The target is a zinc finger CGNR domain-containing protein from Actinomycetes.

Target sequence: MGAVRTSGWPALVGGSACLDFANTVGPRRPPPGEQGRDYVADYRQLVRWAVWAGVLTTGQATALETAAADDPVAADMVLADARGLREAVYRAFSTAADGDRVPAPALDVIREAYLQTLRQASLGAVSGGLDWCWPDRGPLDQVVWPIARSAVDLAVSERLARVRRCPGDDGHCGWLFLDLSKSGTRRWCSMRSCGSRVKSRRQVARVRAAREGIK

Starting minibinder: MSEAEEFREFQKIKDELRKLTRDAYKRYKRASDDGDDDDAAAAAKDIDLFLSLYRAAKQLFYEKYLNPN

Predicted starting complex, target first:
């Protein structure tokens, strides 16, 4: 599994917001009898992760947490949709990284999330022409907007060919990352975590306590 | 049924469950504001049921189409 920082959040090793979001479950390929930890188990965690990932400001997060307290049922449904998008993103890009045909249903989930995001946008004047403009404040699904945009932007870009799946120390990590190295030979989501664990594995009998919900 | 048709049916089910859940929440708030404990409790049970079905529908979709196995 990729690194978890002292904040308790997964390290941002994906190189893209949608891949960082896909990496909020880890390990993605746990050994038999084990399960990956989900770092986004409720709406508050989703919004706080988005601040950690830099896709929301703290002001936006505060407004969304207040709105969620006022309508917790709507927040629960947004969470379920966001987690579904996360799994579609993982399925789509891990399949692409393997050189296989991406399943149409995974692409359909990504497409639908992006369409909902565009309903919130307008065409507006920007330097050099026109572009899509999103409001600074939005409804409860605002947290999904930058993730859905990132997913489509990556899917239609030449960088798709650079998406890799981390093998970890014995195939269990499964996190996704963009290999932006000049050589195109990056093998792990982080050399400081999965890469060094492969090198250190035989010398260390380590007892690792993963701390769930660390503040 | 084709994958495209199944996706559309999944979306219809999800949209209907979303509507049912929000309608139950409106009933819950109205009954709570009126002090009608029996109606509030009945609406709360409906909310729990419909949210559970909403999550189950998304889980079944995940297992069929998004599970890497």
């Amino acid at each position: 599994m990729g690194a978890v920082r002292t904040s308790g959040w997964p390290a941002l090793v994906g190189g893209s917001a949608c891949l960082d979001f896909a990496n909020t479950v880890g390990p993605r390929r746990p050994p038999p009898g084990e399960q990956g930890r989900d770092y986004v188990a409720d709406y508050r965690q989703l919004v706080r992760w988005a601040v950690w990932a830099g896709v929301l400001t703290t002001g936006q997060a505060t407004a969304l947490e207040t709105a969620a307290a006022d309508d917790p049922v709507a927040a629960d449904m947004v969470l379920a949709d966001a987690r579904g998008l996360r799994e579609a993103v993982y399925r789509a890009f891990s399949t692409a990284a393997d050189g296989d045909r991406v399943p149409a249903p995974a692409l359909d989930v990504i497409r639908e999330a992006y369409l909902q995001t565009l309903r919130q946008a307008s065409l507006g004047a920007v330097s050099g022409g026109l572009d899509w403009c999103w409001p600074d404040r939005g409804p409860l699904d605002q947290v999904v907007w930058p993730i859905a945009r990132s997913a489509v932007d990556l899917a239609v870009s030449e960088r798709l060919a650079r998406v890799r799946r981390c093998p970890g120390d014995d195939g269990h990590c499964g996190w996704l990352f963009l290999d932006l190295s000049k050589s195109g030979t990056r093998r792990w989501c982080s050399m400081r975590s999965c890469g060094s664990r492969v090198k250190s594995r035989r010398q260390v009998a380590r007892v690792r306590a993963a701390r769930e919900g660390i503040k | 049924m084709s994958e495209a048709e199944e996706f559309r049916e999944f979306q219809k089910i999800k949209d209907e469950l979303r509507k049912l859940t929000r309608d139950a929440y409106k009933r819950y708030k109205r009954a709570s504001d009126d002090g009608d404990d029996d109606d509030a409790a009945a609406a709360a049970k409906d909310i729990d049921l419909f949210l559970s079905l909403y999550r189950a529908a998304k889980q079944l979709f995940y297992e069929k189409y998004l599970n890497p196995n």

Every structure and binding effect described here is a computational prediction, not a measurement.

## Step 1: Y25E

Is the Y25E variant worth synthesizing if we want tighter binding?

Result: No, it is predicted to bind far worse. Tyr25, on the binder's first helix, rests against the target's Val73. With glutamate there, the complex cannot be modelled with confidence. A negative charge probably makes a poor partner for a valine with the target's Asp70 and Asp71 nearby.

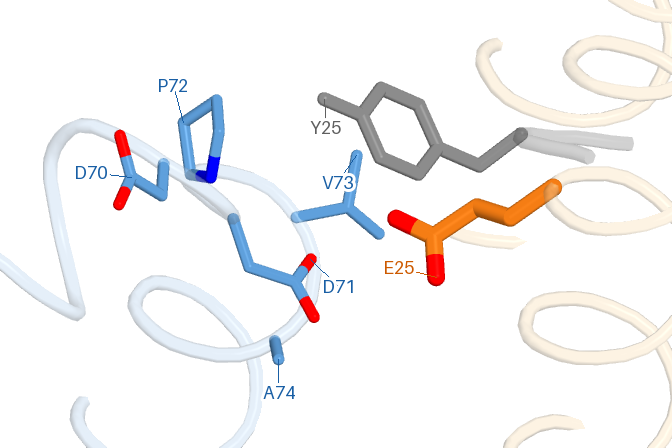
Y25E near the target's Asp70, Asp71 and Val73, with the old side chain gray, the new one orange and target residues blue. Throughout, dashed lines are the polar contacts of just the one model drawn; the discussion ignores those that don't recur across predictions.

## Step 2: Y25L

Does Y25L help, hurt or make no difference?

Result: It hurts predicted binding badly. Leucine is uncharged and hydrophobic, yet the contact between the binder's Tyr25 and the target's Val73 again gives way to an uncertain model. Charge alone cannot explain both failures, which suggests that tyrosine's ring, reach or hydroxyl matters. We keep Tyr25.

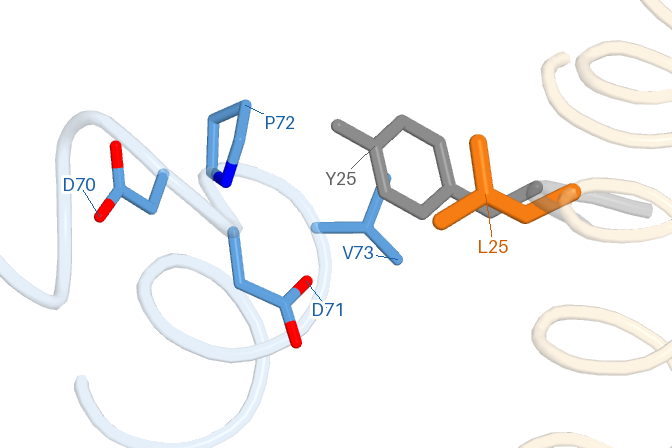
Y25L beside the target's Asp70, Asp71, Pro72 and Val73.

## Step 3: F7M

What is the predicted effect of F7M on binding?

Result: Neutral. Phe7, early in the binder's first helix, lies against the target's Asp108 and Val109, whereas methionine touches Pro105 and Asp108. Elsewhere, the binder's Tyr25 and Leu51 gain contacts while its Lys14 loses a salt bridge. A flexible hydrophobic chain seems an adequate substitute, but Phe7 stays.

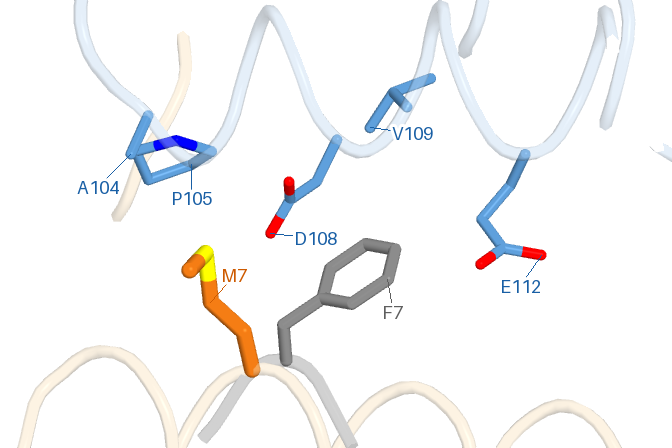
F7M with the target's Pro105, Asp108 and Val109.

## Step 4: K58N

Would K58N be worth making for a tighter binder?

Result: Yes, the predicted gain is large. Lys58, on the binder's second helix, lies against the target's Ala80 and forms a salt bridge with Asp81. Asparagine hardly reaches either. The binder's Tyr25 gains a hydrogen bond to the backbone of the target's Asp70 and touches Asp71, and Leu51 meets the target's Asp76, while Arg22 loses its salt bridge.

Those same gains appeared with F7M to no benefit, so the contacts leave the result largely unexplained. Perhaps lysine is one positive charge too many, since the binder's Lys14 and Arg18 already pair with Asp81. K58N becomes the best design so far.

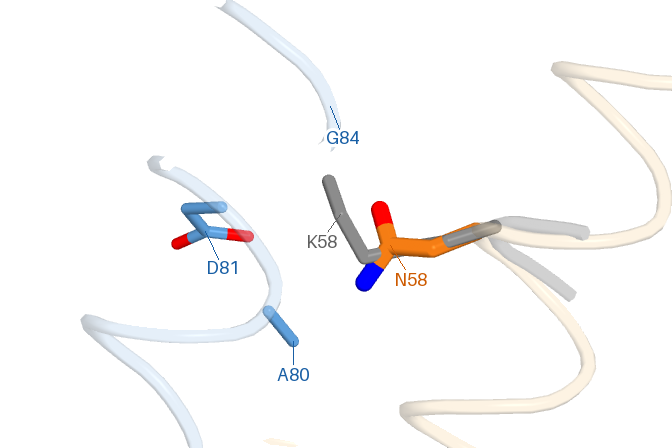
K58N next to the target's Ala80, Asp81 and Gly84.

## Step 5: K14L

How should we rate K14L: helpful, harmful or neutral?

Result: Harmful, with weaker predicted binding than the best design so far. Lys14, on the binder's first helix, forms a salt bridge with the target's Asp81, which leucine only grazes. Leaving that carboxylate short of a charged partner is the likely cost, so Lys14 stays.

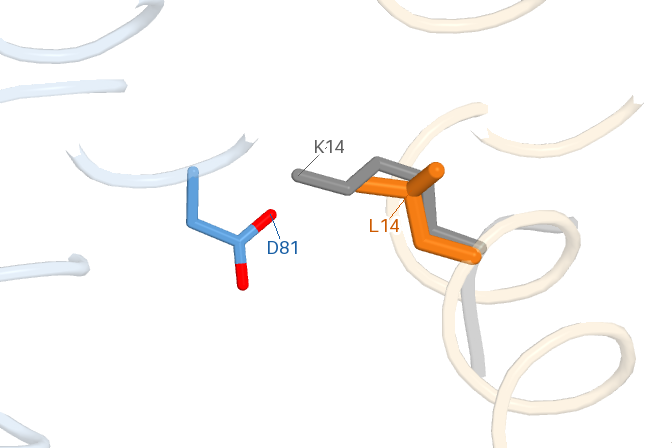
K14L facing the target's Asp81.

## Step 6: R18F

What does R18F do to predicted binding?

Result: The effect is strongly negative. One turn beyond Lys14, the binder's Arg18 both leans on the target's Met77 and pairs with Asp81. Phenylalanine keeps only the methionine contact. A bulky, nonpolar ring probably fits this partly acidic spot less well than a flexible, charged chain. We retain Arg18.

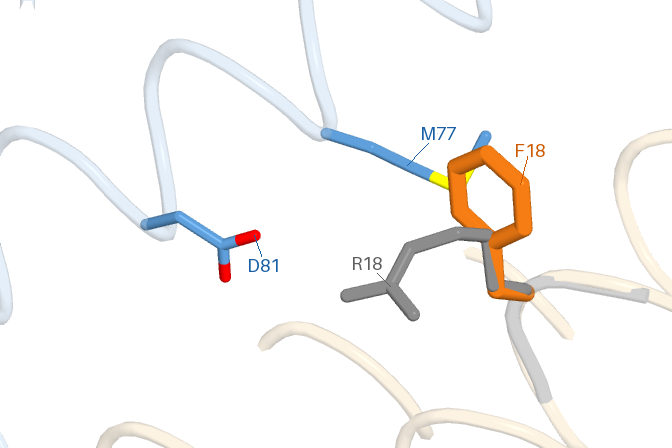
R18F with the target's Met77 and Asp81.

## Step 7: N58Q

If tighter binding is the goal, should we synthesize N58Q?

Result: Probably not, as predicted binding looks unchanged. Where the binder's Asn58 scarcely touches the target, the longer glutamine rests on Ala80 and hydrogen bonds to its backbone and to Asp81. Extra contacts need not bring an advantage. Either neutral amide appears to suit this position, and Asn58 stays.

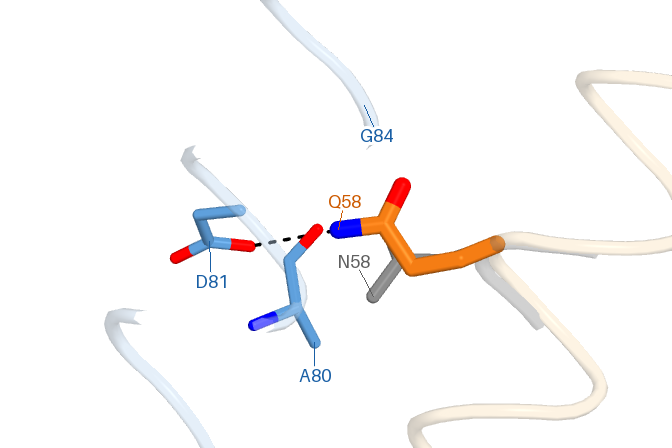
N58Q near the target's Ala80, Asp81 and Gly84.

## Step 8: L66H

Is L66H a help, a hindrance or neither?

Result: A large hindrance to predicted binding. Leu66, at the end of the binder's second helix, nestles against the target's Glu87, Ala88 and Ala106. Histidine gives up all three and merely brushes Arg91. A patch lined with alanines plausibly prefers an aliphatic chain to a polar ring, and we keep Leu66.

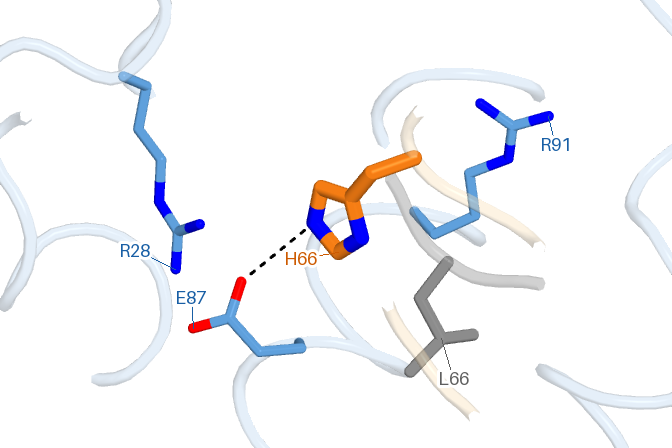
L66H near the target's Arg28, Glu87 and Arg91, with the old binder overlaid on the new pose.

## Step 9: E3D

How is E3D expected to affect binding?

Result: Neutral. Glu3, near the binder's N-terminus, touches the target's Pro105, and so does the shorter aspartate. The binder's Arg22 regains its salt bridge with the target's Asp71, to no evident benefit. Length seems to matter little at position 3, and Glu3 remains.

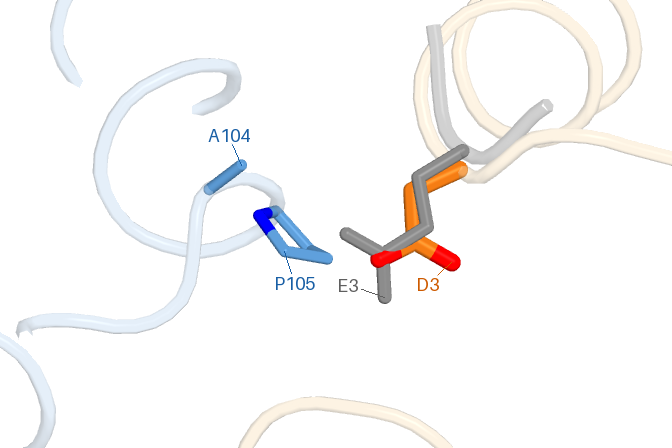
E3D beside the target's Ala104 and Pro105.

## Step 10: Q11M+Y54K

Is Q11M+Y54K worth synthesizing for a tighter grip on the target?

Result: No, predicted binding is far worse, and no reliable pose emerges. Gln11, on the binder's first helix, only skims the target's Glu112. Tyr54, on the second, covers the target's Met77, Ala80 and Asp81 and hydrogen bonds to the last. Losing that ring is a plausible cause, but neither change is tested alone. Both are dropped.

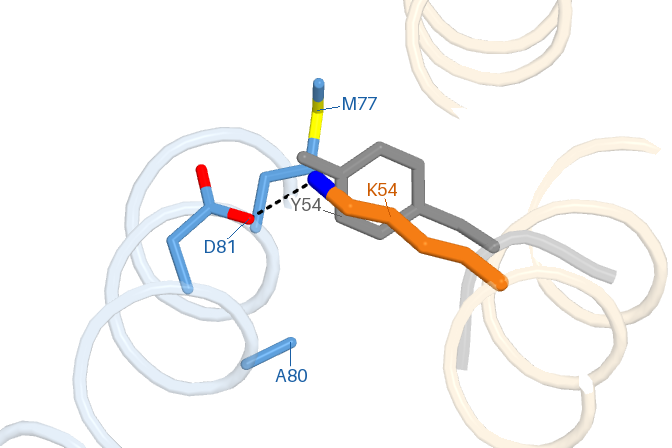
Y54K with the target's Met77, Ala80 and Asp81.

## Step 11: Y65G

Does Y65G help, hurt or leave things as they are?

Result: It hurts, and by a wide predicted margin. Tyr65, late in the binder's second helix, lies on the target's Pro105. Glycine offers just a backbone hydrogen bond to the target's Arg91, and the binder's Phe61 and Leu66 each lose a contact. Aromatic rings stack well on proline and glycine tends to loosen helices, so both effects may contribute. Tyr65 stays.

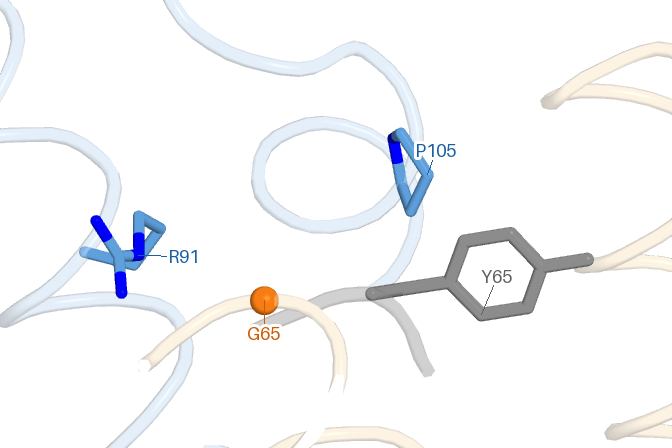
Y65G near the target's Arg91 and Pro105.

## Step 12: Y62I

What is the predicted effect of Y62I?

Result: Positive. Tyr62, on the binder's second helix, contacts the target's Glu87, while isoleucine reaches both Glu87 and Gly84. The binder's Asn58 also settles onto the target's Ala80, and Pro68 onto Arg91. Glycine leaves the target's helix exposed, and a compact hydrophobic chain may fit it more snugly. Y62I joins K58N in the best design so far.

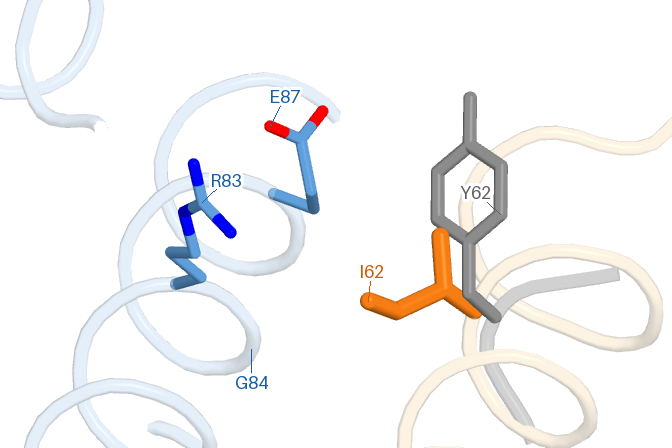
Y62I against the target's Arg83, Gly84 and Glu87.

## Step 13: Q11L+D15A

Would Q11L+D15A be worth making to tighten binding?

Result: Yes, it is predicted to bind better. The binder's Leu11 rests against the target's Glu112, which glutamine hardly touched. Position 15 has no lasting target contact before or after, though alanine favors a helix and removes a negative charge from a binder facing an acidic surface. Either change could be responsible.

The binder's Thr21 also gains the target's Val73, while Arg18 loses its salt bridge with Asp81, hinting that R18F cost more than that bridge alone. Both changes are carried forward.

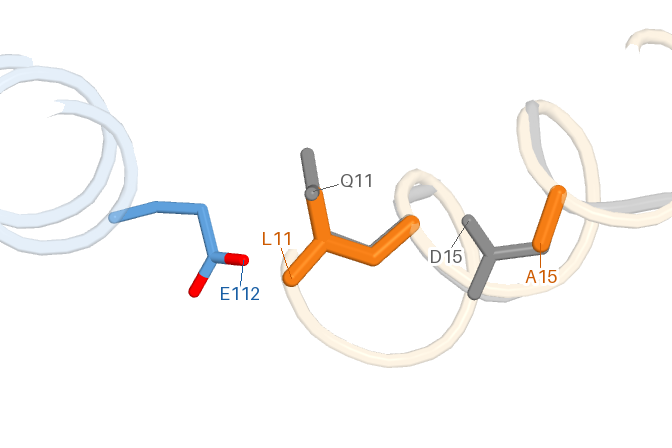
Q11L+D15A with the target's Glu112.

## Step 14: E3Q

How does E3Q rate: better, worse or neutral?

Result: Neutral for predicted binding. Glutamine at the binder's position 3 touches the target's Pro105 just as glutamate does, and the binder's Leu66 now reaches that proline too. Charge appears as unimportant here as length, so Glu3 stays.

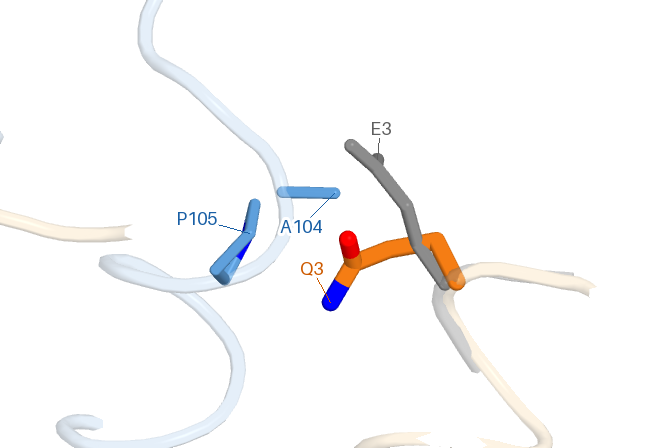
E3Q next to the target's Ala104 and Pro105.

## Step 15: E3D+R55I

What effect is E3D+R55I expected to have on binding?

Result: A neutral one. The binder's Asp3 keeps the contact with the target's Pro105. On the second helix, Arg55 gives up its salt bridge with the target's Asp76, and isoleucine only brushes Ala80. Since E3D was neutral alone in an earlier design, that bridge is probably dispensable. Neither change is adopted.

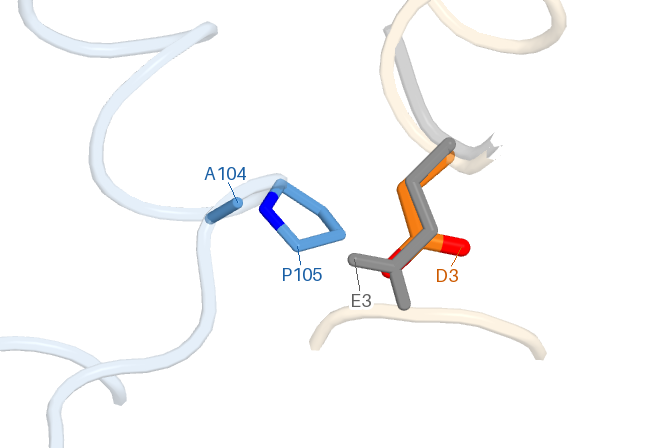
E3D near the target's Ala104 and Pro105.

## Step 16: F61Y

Is F61Y worth synthesizing in pursuit of tighter binding?

Result: Probably not, since predicted binding stays about the same. Phe61, on the binder's second helix, sits against the target's Pro105 and Val109, and tyrosine does likewise. The ring seems to do the work, with the hydroxyl finding no target partner. We keep Phe61.

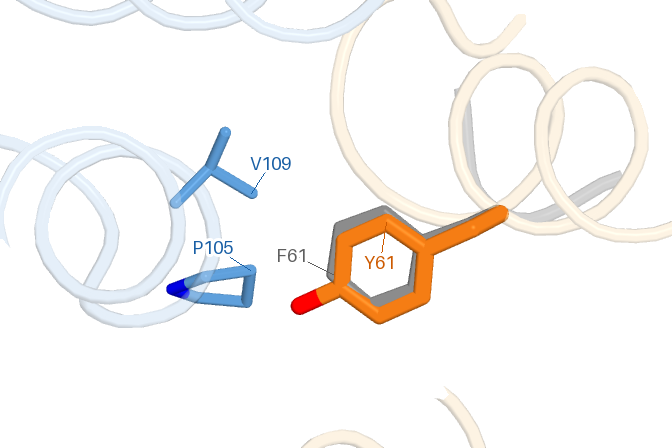
F61Y against the target's Pro105 and Val109.

## What the target wants

The best design overall carries Q11L+D15A+K58N+Y62I. It has a confidently modelled interface and is predicted to bind far better than the starting design.

Final minibinder: MSEAEEFREFLKIKAELRKLTRDAYKRYKRASDDGDDDDAAAAAKDIDLFLSLYRAANQLFIEKYLNPN

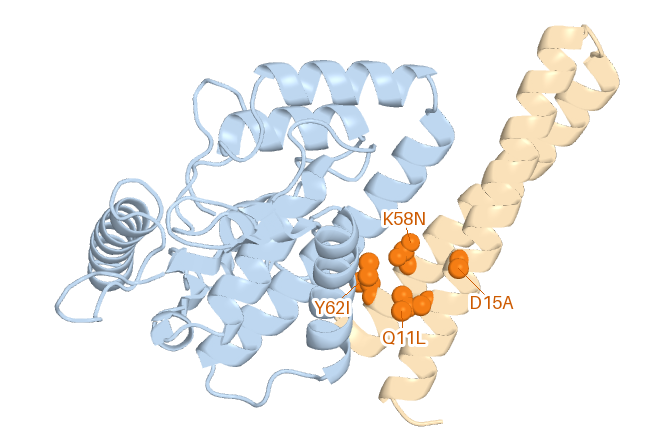
The final complex, with the target pale blue, the binder pale orange and the side chains that differ from the start as orange spheres.

The predictions favor a binder with aromatic and aliphatic side chains on the target's nonpolar patches. At one end, the binder's Tyr25 covers the target's Val73 and hydrogen bonds to the Asp70 backbone. At the other, the binder's Phe61 and Tyr65 lie on the target's Pro105, Ile62 fits against Gly84, and Leu66 meets Ala88 and Ala106.

In the middle, around the target's Met77 and Asp81, they favor the binder's positively charged Lys14 and Arg18, a neutral amide at position 58 and probably Tyr54. Leu11 and Ala15 are supported as a pair, while binder positions 3, 7 and probably 55 tolerate the substitutions tried.

They argue against glutamate or leucine at binder position 25, leucine at 14, phenylalanine at 18, lysine at 58, glycine at 65 and histidine at 66. Acidic as this surface is, the predictions do not reward every salt bridge it offers.